# Nanobody mutants against an Arm DNA-binding domain

The target was an Arm DNA-binding domain-containing protein from Flavobacteriaceae.

Target sequence: MQTNSTFSVLFFTRKPRGKSKNHSVYARVTINGKCSEISLKRSVSLNNWDSHKGRALGNNEKARVLNLYLDRVYNKFLDCHKQLIEEGISL

Starting nanobody, numbered sequentially along the chain: QVQLQESGGGLVQAGGSLRLSCAASEHTIIFYDLGWFRQAPGKEREFVAAIDAYGRSTYYADSVKGRFTISRDNAKRTQYLQMSSLKPEDTAVYYCAADLALEISTDPDEWDYWGQGTQVTVSS

This is the structural model for those sequences.
Amino acid sequence: MQTNSTFSVLFFTRKPRGKSKNHSVYARVTINGKCSEISLKRSVSLNNWDSHKGRALGNNEKARVLNLYLDRVYNKFLDCHKQLIEEGISL
Amino acid sequence: QVQLQESGGGLVQAGGSLRLSCAASEHTIIFYDLGWFRQAPGKEREFVAAIDAYGRSTYYADSVKGRFTISRDNAKRTQYLQMSSLKPEDTAVYYCAADLALEISTDPDEWDYWGQGTQVTVSS
């Protein structure tokens, strides 16, 4: 099967407008060089975010729940992309 | 940000059919589970139907099973709700919804993105 599609997902944070200390979590999806940013509707304090790993820091319930969610999102994006390639659907 | 827009609502006689459409603003909609909810006056928003990101699994509320069919067309960034054998109790504002990469939930609070709603009125 020929694949002409490239795909990557990175999780990152953005400082919200206003005085909130919690940063919003986003995914950056790149498909064939075209970049899209998707809000995950989740937040985390900057002190609890590892920008190199794209994951929450710490051994607490909030970090664990967020990281499980990020793992599921990542796997879902990979599976969706794989399915589109198998069906010959181009984005 | 994904934006969702419903269309196809209107007035229809009992026993009739209607097809709702929900168009998405962004191609990234392909990664979302999609669904329909409805809200009658004085009632809470209730689950109607959902379809996973691949279109492989569909889910229906018991009250609509066998009468409604959900589908999606990722190339057109659109999902559909085909409603048949409509009853007056199906009268409601219908909302399309989308949620990223999660298990399908019948709880509206679990869905991140929503359209504005389209009115469906079924007359007897």
């Amino acid at each position: 099967m020929q694949t002409n599609s490239t795909f990557s997902v990175l999780f990152f944070t953005r400082k919200p407008r206003g005085k909130s200390k919690n940063h919003s979590v986003y995914a950056r999806v790149t498909i064939n060089g075209k970049c899209s940013e998707i809000s995950l509707k989740r937040s985390v304090s900057l002190n609890n975010w590892d920008s190199h790993k794209g994951r929450a820091l710490g051994n607490n319930e909030k970090a664990r729940v967020l990281n499980l969610y990020l793992d599921r999102v990542y796997n879902k994006f990979l599976d969706c992309h794989k399915q589109l390639i198998e069906e010959g659907i181009s984005l | 940000q994904v934006q969702l827009q419903e269309s196809g609502g209107g007035l229809v006689q009992a026993g009739g059919s209607l097809r709702l459409s929900c168009a998405a603003s962004e191609h990234t909609i392909i990664f979302y589970d999609l669904g329909w909810f409805r809200q009658a006056p004085g009632k809470e928003r209730e689950f109607v139907a959902a379809i996973d990101a691949y279109g492989r699994s569909t889910y229906y509320a018991d009250s609509v099973k066998g009468r409604f069919t959900i589908s999606r067309d990722n190339a057109k960034r659109t999902q559909y709700l085909q409603m048949s054998s409509l009853k007056p109790e199906d009268t409601a504002v219908y909302y399309c919804a989308a949620d990223l990469a999660l298990e399908i939930s019948t709880d509206p609070d679990e869905w991140d993105y929503w359209g504005q709603g389209t009115q469906v009125t079924v007359s007897s």

All structures and binding effects reported here were computed, not measured in a laboratory.

## 1. L100F + D107S

With L100F + D107S, both in CDR3, predicted binding was far stronger than for the starting nanobody. L100 had rested against target I38 and F77, whereas F100 also reached L40, V73 and K76. Binder D99 gained a salt bridge to target K41.

Position 107 had no stable contact before or after. Better filling of a largely hydrophobic patch by the ring was therefore the likelier explanation, although neither replacement was tested alone. This mutant became the working design.

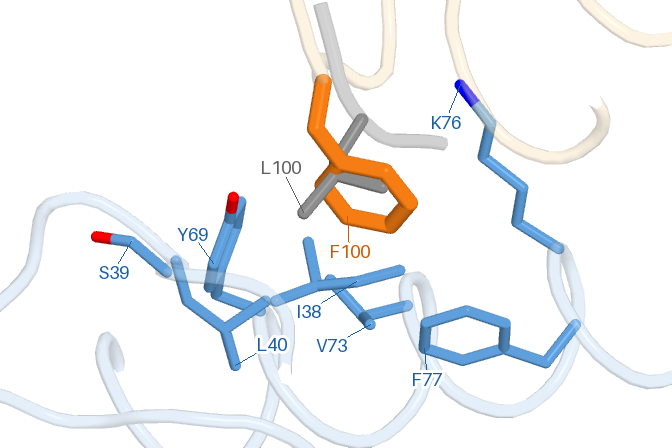
L100F beside target I38, L40, V73, K76 and F77, with the old side chain gray, the new one orange and target residues blue. Throughout, dashed lines are the polar contacts of just the one model drawn; the text goes by what most predictions agree on, which may be fewer bonds.

## 2. Y32F + F100R

Y32F + F100R scored far below the working design in silico. CDR1 residue Y32 had lain against target I38, next to the patch covered by binder F100. The mutant could not be placed reliably on the target and was discarded. Putting a positive charge among hydrophobic residues and near target K76 probably cost more than removing the tyrosine hydroxyl.

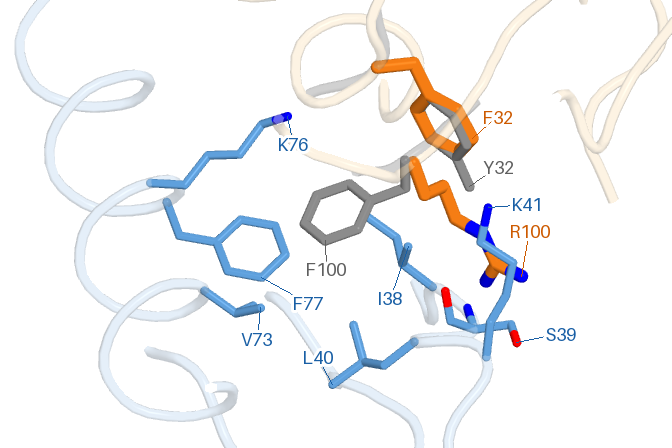
Y32F + F100R overlaid on the earlier pose, near target I38, L40, K76 and F77.

## 3. F31Y

F31Y left predicted affinity essentially unchanged. In CDR1, F31 had occupied a hydrophobic site formed by target V29, I31, I38, F77 and C80. Tyrosine preserved these contacts except for I38, suggesting that the ring still fitted but the hydroxyl offered no advantage. F31 was retained.

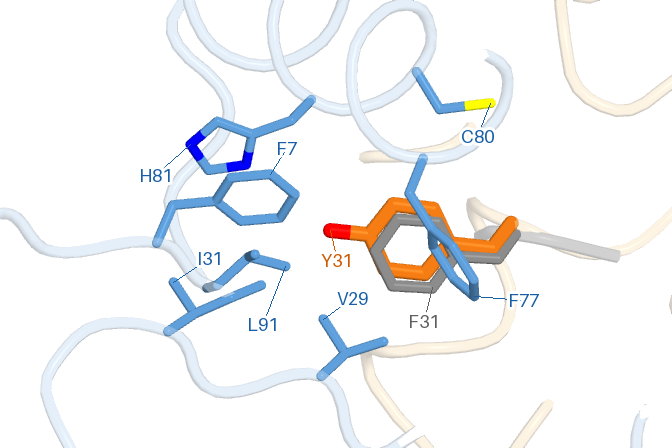
F31Y among target V29, I31, F77 and C80.

## 4. Y54S

Y54S, in CDR2, produced a better predicted binder. The tyrosine had leaned on target helix residues D79, C80 and Q83. Serine gave up that packing but kept the backbone hydrogen bond to Q83, and binder F31 gained contact with target S36. A smaller side chain may have let the neighboring loops settle more comfortably. Y54S was carried forward.

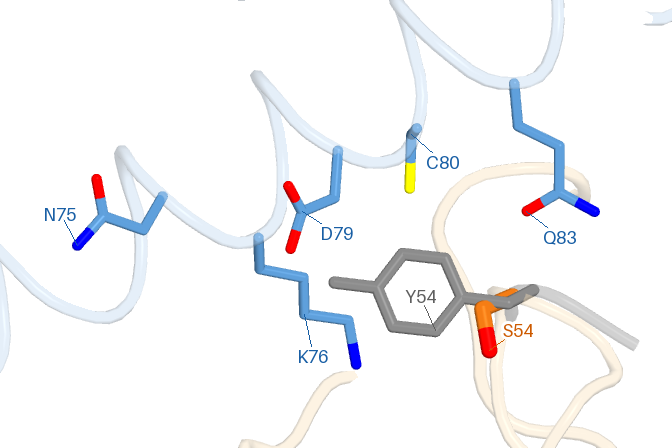
Y54S beside target D79, C80 and Q83.

## 5. F31N

Predicted binding was far weaker with F31N. No dependable model of the complex emerged once the ring contacting target V29, I31, S36, I38, F77 and C80 was gone. A small polar amide was presumably a poor match for this mostly nonpolar site, and the replacement was dropped.

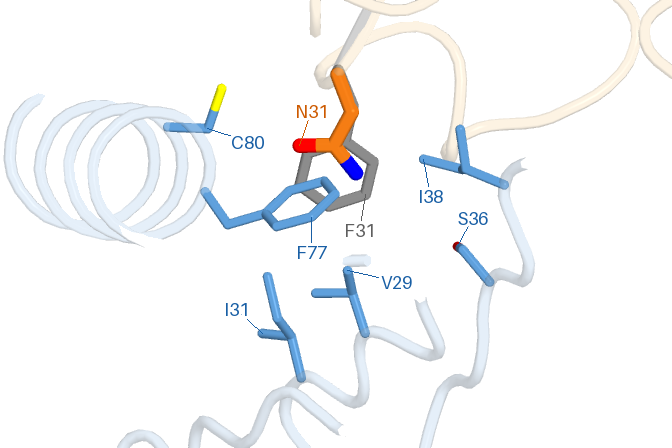
F31N superimposed on the earlier pose, among target V29, I31, I38, F77 and C80.

## 6. D33A + D99N

D33A + D99N performed about as well as the working design in silico. In CDR1, alanine removed the salt bridge from D33 to target K76, and the backbone hydrogen bond from binder A101 to K76 also disappeared. In CDR3, N99 exchanged a salt bridge with target K41 for a hydrogen bond. These charge pairs apparently added little net benefit, perhaps because water competes for them. The working design stood.

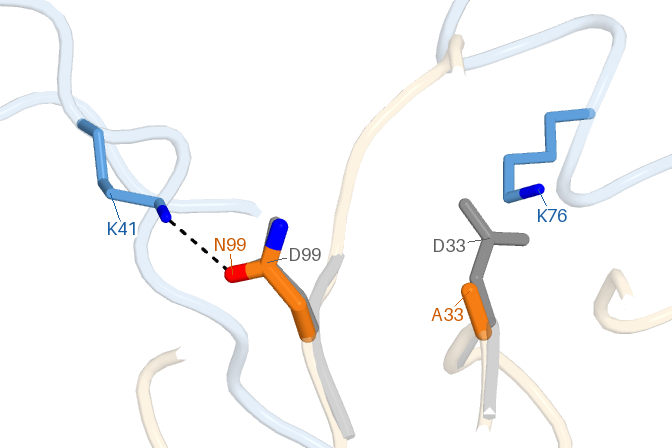
D33A + D99N with target K76 and K41.

## 7. S54F + R56G + F100R

S54F + R56G + F100R was a far poorer predicted binder. Beforehand, binder S54 had hydrogen-bonded through its backbone to target Q83, R56 had only grazed Q83, and F100 had covered the patch around target I38 and F77. As in the earlier mutant carrying R100, the binding geometry was uncertain. That pointed to the arginine without clearing the CDR2 replacements, and none was kept.

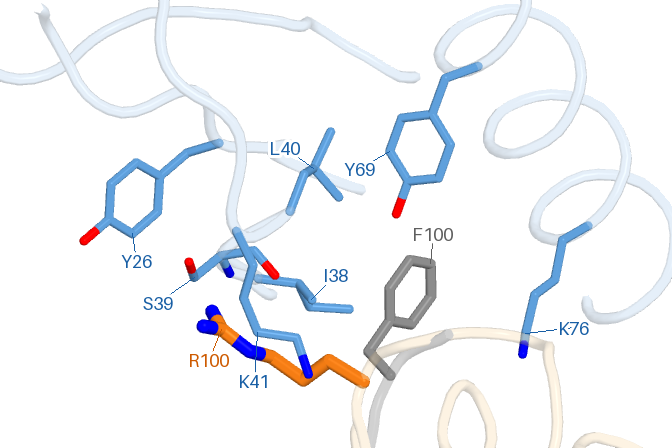
F100R mapped onto the earlier pose, near target I38, L40, K41 and K76.

## 8. D99G + F100D

D99G + F100D lowered predicted affinity sharply. G99 could not form the salt bridge to target K41, while D100 merely brushed the surface around target I38, L40 and K76 and no longer reached V73 or F77. Nearby lysines apparently could not make a carboxylate an adequate substitute for the ring. The mutant was set aside.

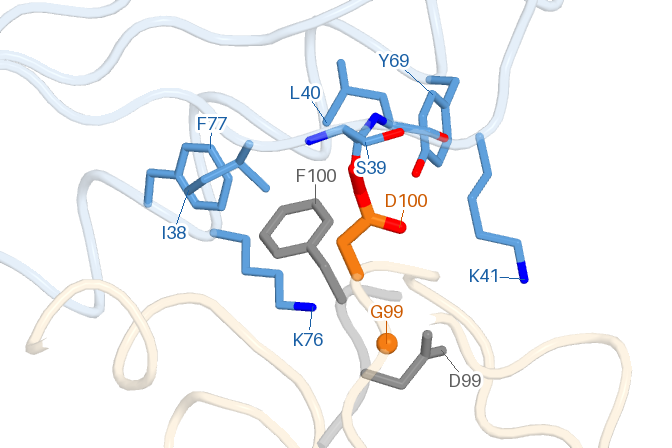
D99G + F100D near target I38, L40, K41, K76 and F77.

## 9. F31Y

F31Y, now in a design containing S54, underperformed in silico. Y31 still met target V29, I31, I38, F77 and C80 but lost S36, the contact that had appeared with Y54S. The adjusted fit may have left less room for a hydroxyl than before. Phenylalanine stayed.

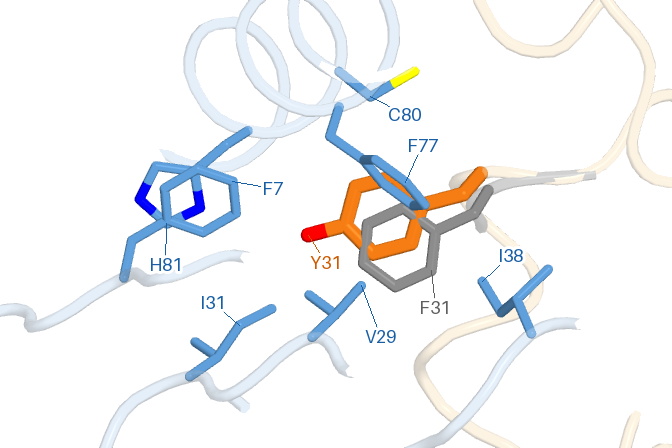
F31Y surrounded by target V29, I31, I38, F77 and C80.

## 10. D33L

D33L made no appreciable difference to predicted binding. Leucine found no lasting partner, and target K76 lost both its salt bridge to binder D33 and its hydrogen bond to the binder's A101 backbone. Together with the alanine mutant, this suggested that the charge at position 33 was dispensable. The working design was unchanged.

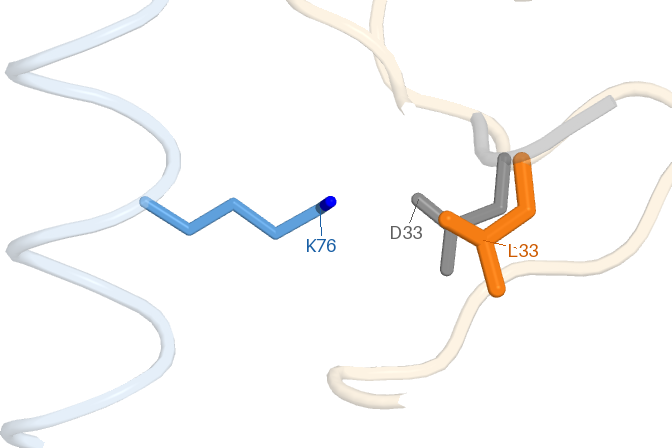
D33L next to target K76.

## 11. D52E + R56G + D99E

D52E + R56G + D99E outperformed the working design in silico. Position 52 remained without a stable contact, G56 gave up a marginal one with target Q83, and E99 only skimmed target K41 instead of forming a salt bridge.

The gains lay at neighboring CDR2 residues: S54 settled against target D79 and C80, and the G55 backbone hydrogen-bonded to Q83. The loop may have seated more closely, but no single replacement could be credited. All three entered the working design.

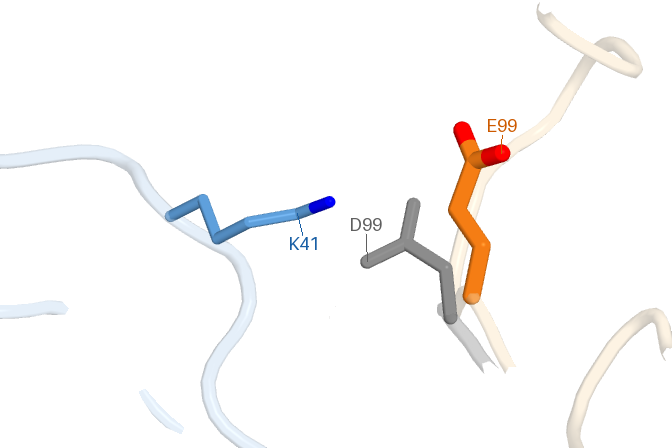
D99E next to target K41.

## 12. G55D + F100L

Predicted affinity fell steeply with G55D + F100L. In CDR2, D55 lost the backbone hydrogen bond to target Q83, possibly because the loop needed glycine's flexibility. L100 retained only target F77 from the broad patch under the ring and lost a backbone hydrogen bond to K41. Binder H27 also slipped away from target K34 and L91. Either replacement could have contributed, and both were rejected.

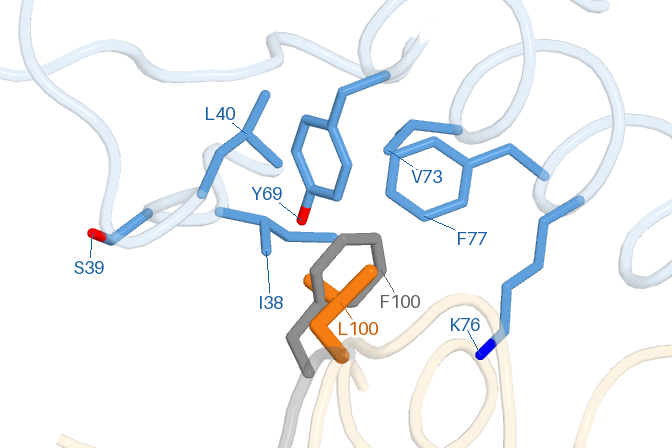
F100L facing target I38, L40, V73, K76 and F77.

## 13. H27Y + F31L

H27Y + F31L gave a poorer predicted binder. In CDR1, Y27 kept the histidine's packing on target K34 and L91, but hydrogen-bonded to the backbone of K34 and C35 instead of to S36. L31 no longer reached target I31 or S36, and binder F100 and D112 each lost an interaction with target K41. The new hydrogen bonds apparently did not offset these losses, so the pair was not adopted.

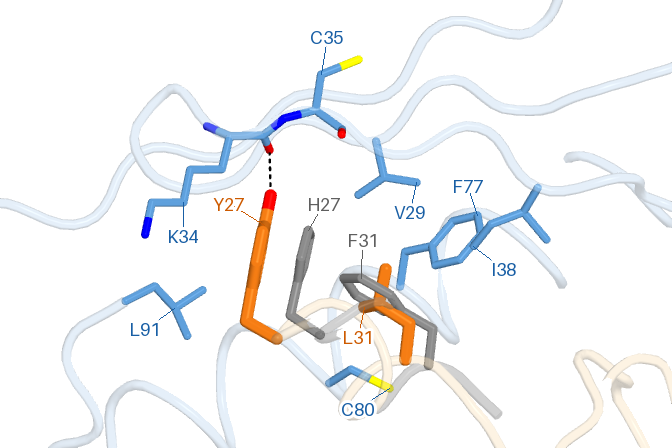
H27Y + F31L with target K34, C35, L91, V29 and F77.

## 14. S54Y + F100A

S54Y + F100A fell far short of the working design in silico. Y54 added packing on target Q83, but A100 made only glancing contact with target I38, S39 and Y69. A methyl group probably left the hydrophobic patch largely uncovered, and the pair also reversed the earlier favorable Y54S. Neither replacement was kept.

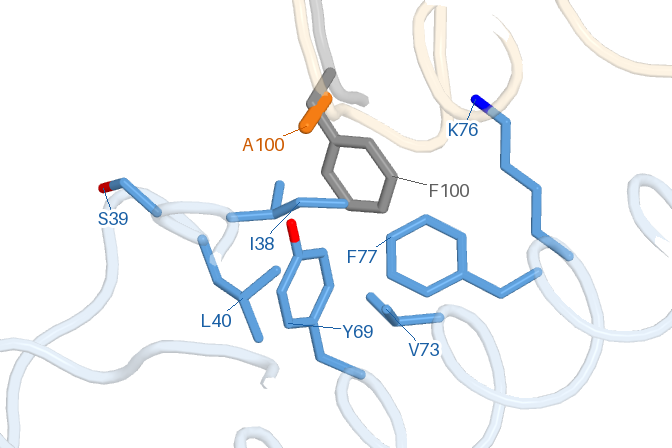
F100A opposite target I38, S39, Y69 and F77.

## 15. F31L

F31L alone weakened predicted binding. Leucine maintained contact with target V29, I38, F77 and C80, but not I31 or S36. Binder H27 lost its hydrogen bond to target S36, and CDR3 again loosened around target K41. Hydrophobicity without the ring's reach seemed insufficient, and F31 remained.

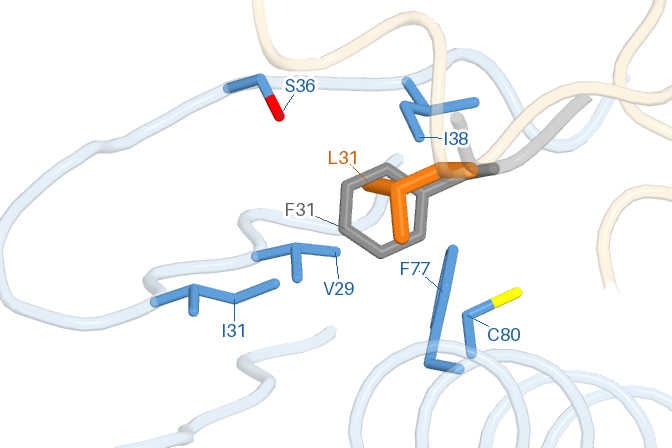
F31L among target V29, I31, S36, I38, F77 and C80.

## 16. F31V

F31V scored below the working design in silico. Valine touched only target F77 and C80 on the helix, losing the strand residues V29, I31, S36 and I38. The neighboring interactions lost with leucine disappeared here too, suggesting that the ring helped position the rest of the interface. The replacement was not retained.

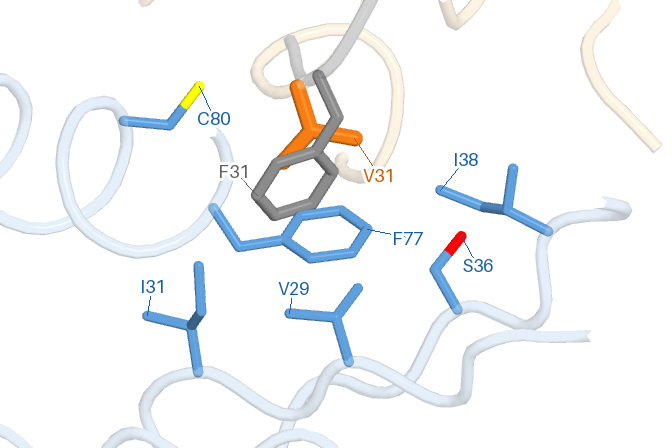
F31V with target V29, I31, I38, F77 and C80.

## 17. I30T + S54N + E110W

For I30T + S54N + E110W, predicted affinity was far lower. In CDR1, T30 kept target L84 but lost L91, and in CDR2, N54 kept target C80 but lost D79. In CDR3, W110 preserved a backbone hydrogen bond to target K41 and added packing against it. Binder F31 lost target S36 and I38. Reduced nonpolar contact in CDR1 was a plausible cause, though the effects were not separated. The mutant was discarded.

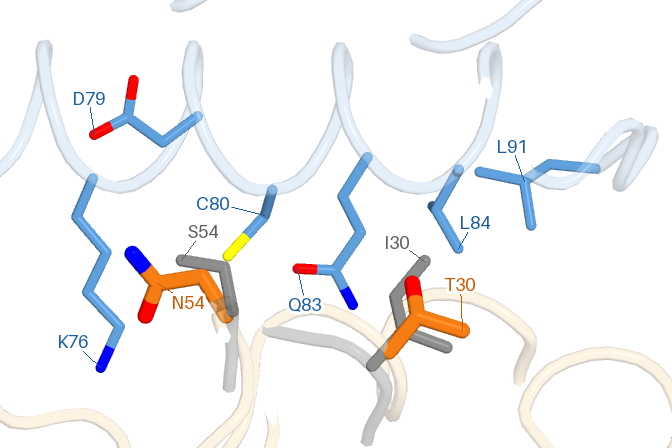
I30T + S54N near target L84, L91, D79 and C80.

## 18. A53V + F100L + D112K

A53V + F100L + D112K underperformed by a wide margin in silico. In CDR2, V53 turned faint contacts with target K76 and C80 into packing. However, L100 again held only target F77, and K112 in CDR3 replaced a salt bridge to target K41 with a likely repulsion between like charges. Those losses probably outweighed the added packing, and the working design was retained.

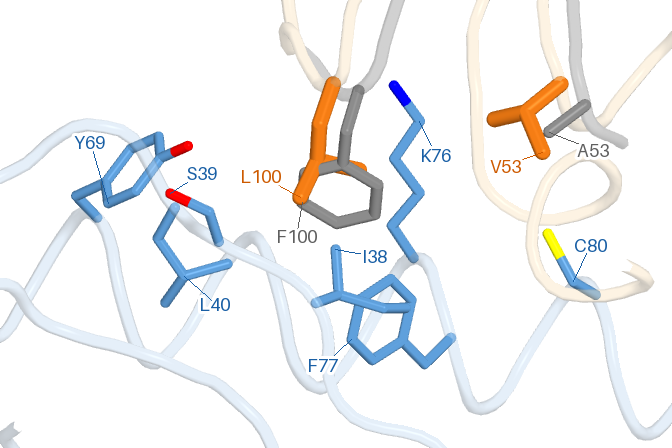
A53V + F100L near target I38, K76, F77 and C80.

## Final design and target preferences

The best design was mutant 11, carrying D52E + Y54S + R56G + D99E + L100F + D107S. Its interface was modelled with confidence, and its predicted binding was far stronger than that of the starting nanobody.

Final sequence: QVQLQESGGGLVQAGGSLRLSCAASEHTIIFYDLGWFRQAPGKEREFVAAIEASGGSTYYADSVKGRFTISRDNAKRTQYLQMSSLKPEDTAVYYCAAEFALEISTSPDEWDYWGQGTQVTVSS

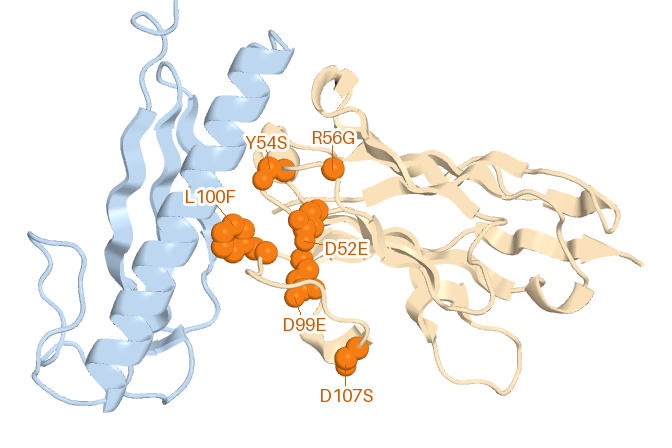
The final complex, with the target pale blue, the binder pale orange and side chains that differ from the start as orange spheres.

The predictions favored two phenylalanines as anchors. Binder F31 filled the site between target V29, I31 and I38 and the helix bearing F77 and C80. Tyrosine was at best neutral there, leucine and valine were poorer, and asparagine was far poorer. Binder F100 covered target I38, L40, V73, K76 and F77. Every mutant that put a smaller or charged residue there fared far worse, although each also carried other replacements.

Around these anchors, the models favored a small serine at binder position 54, against target D79 and C80. More tentatively, they supported keeping binder G55 by target Q83, nonpolar I30 against target L84 and L91, and acidic D112 opposite target K41. Salt bridges from binder positions 33 and 99 appeared expendable. Above all, the predictions favored preserving both rings and avoiding polar, charged or undersized side chains in their place.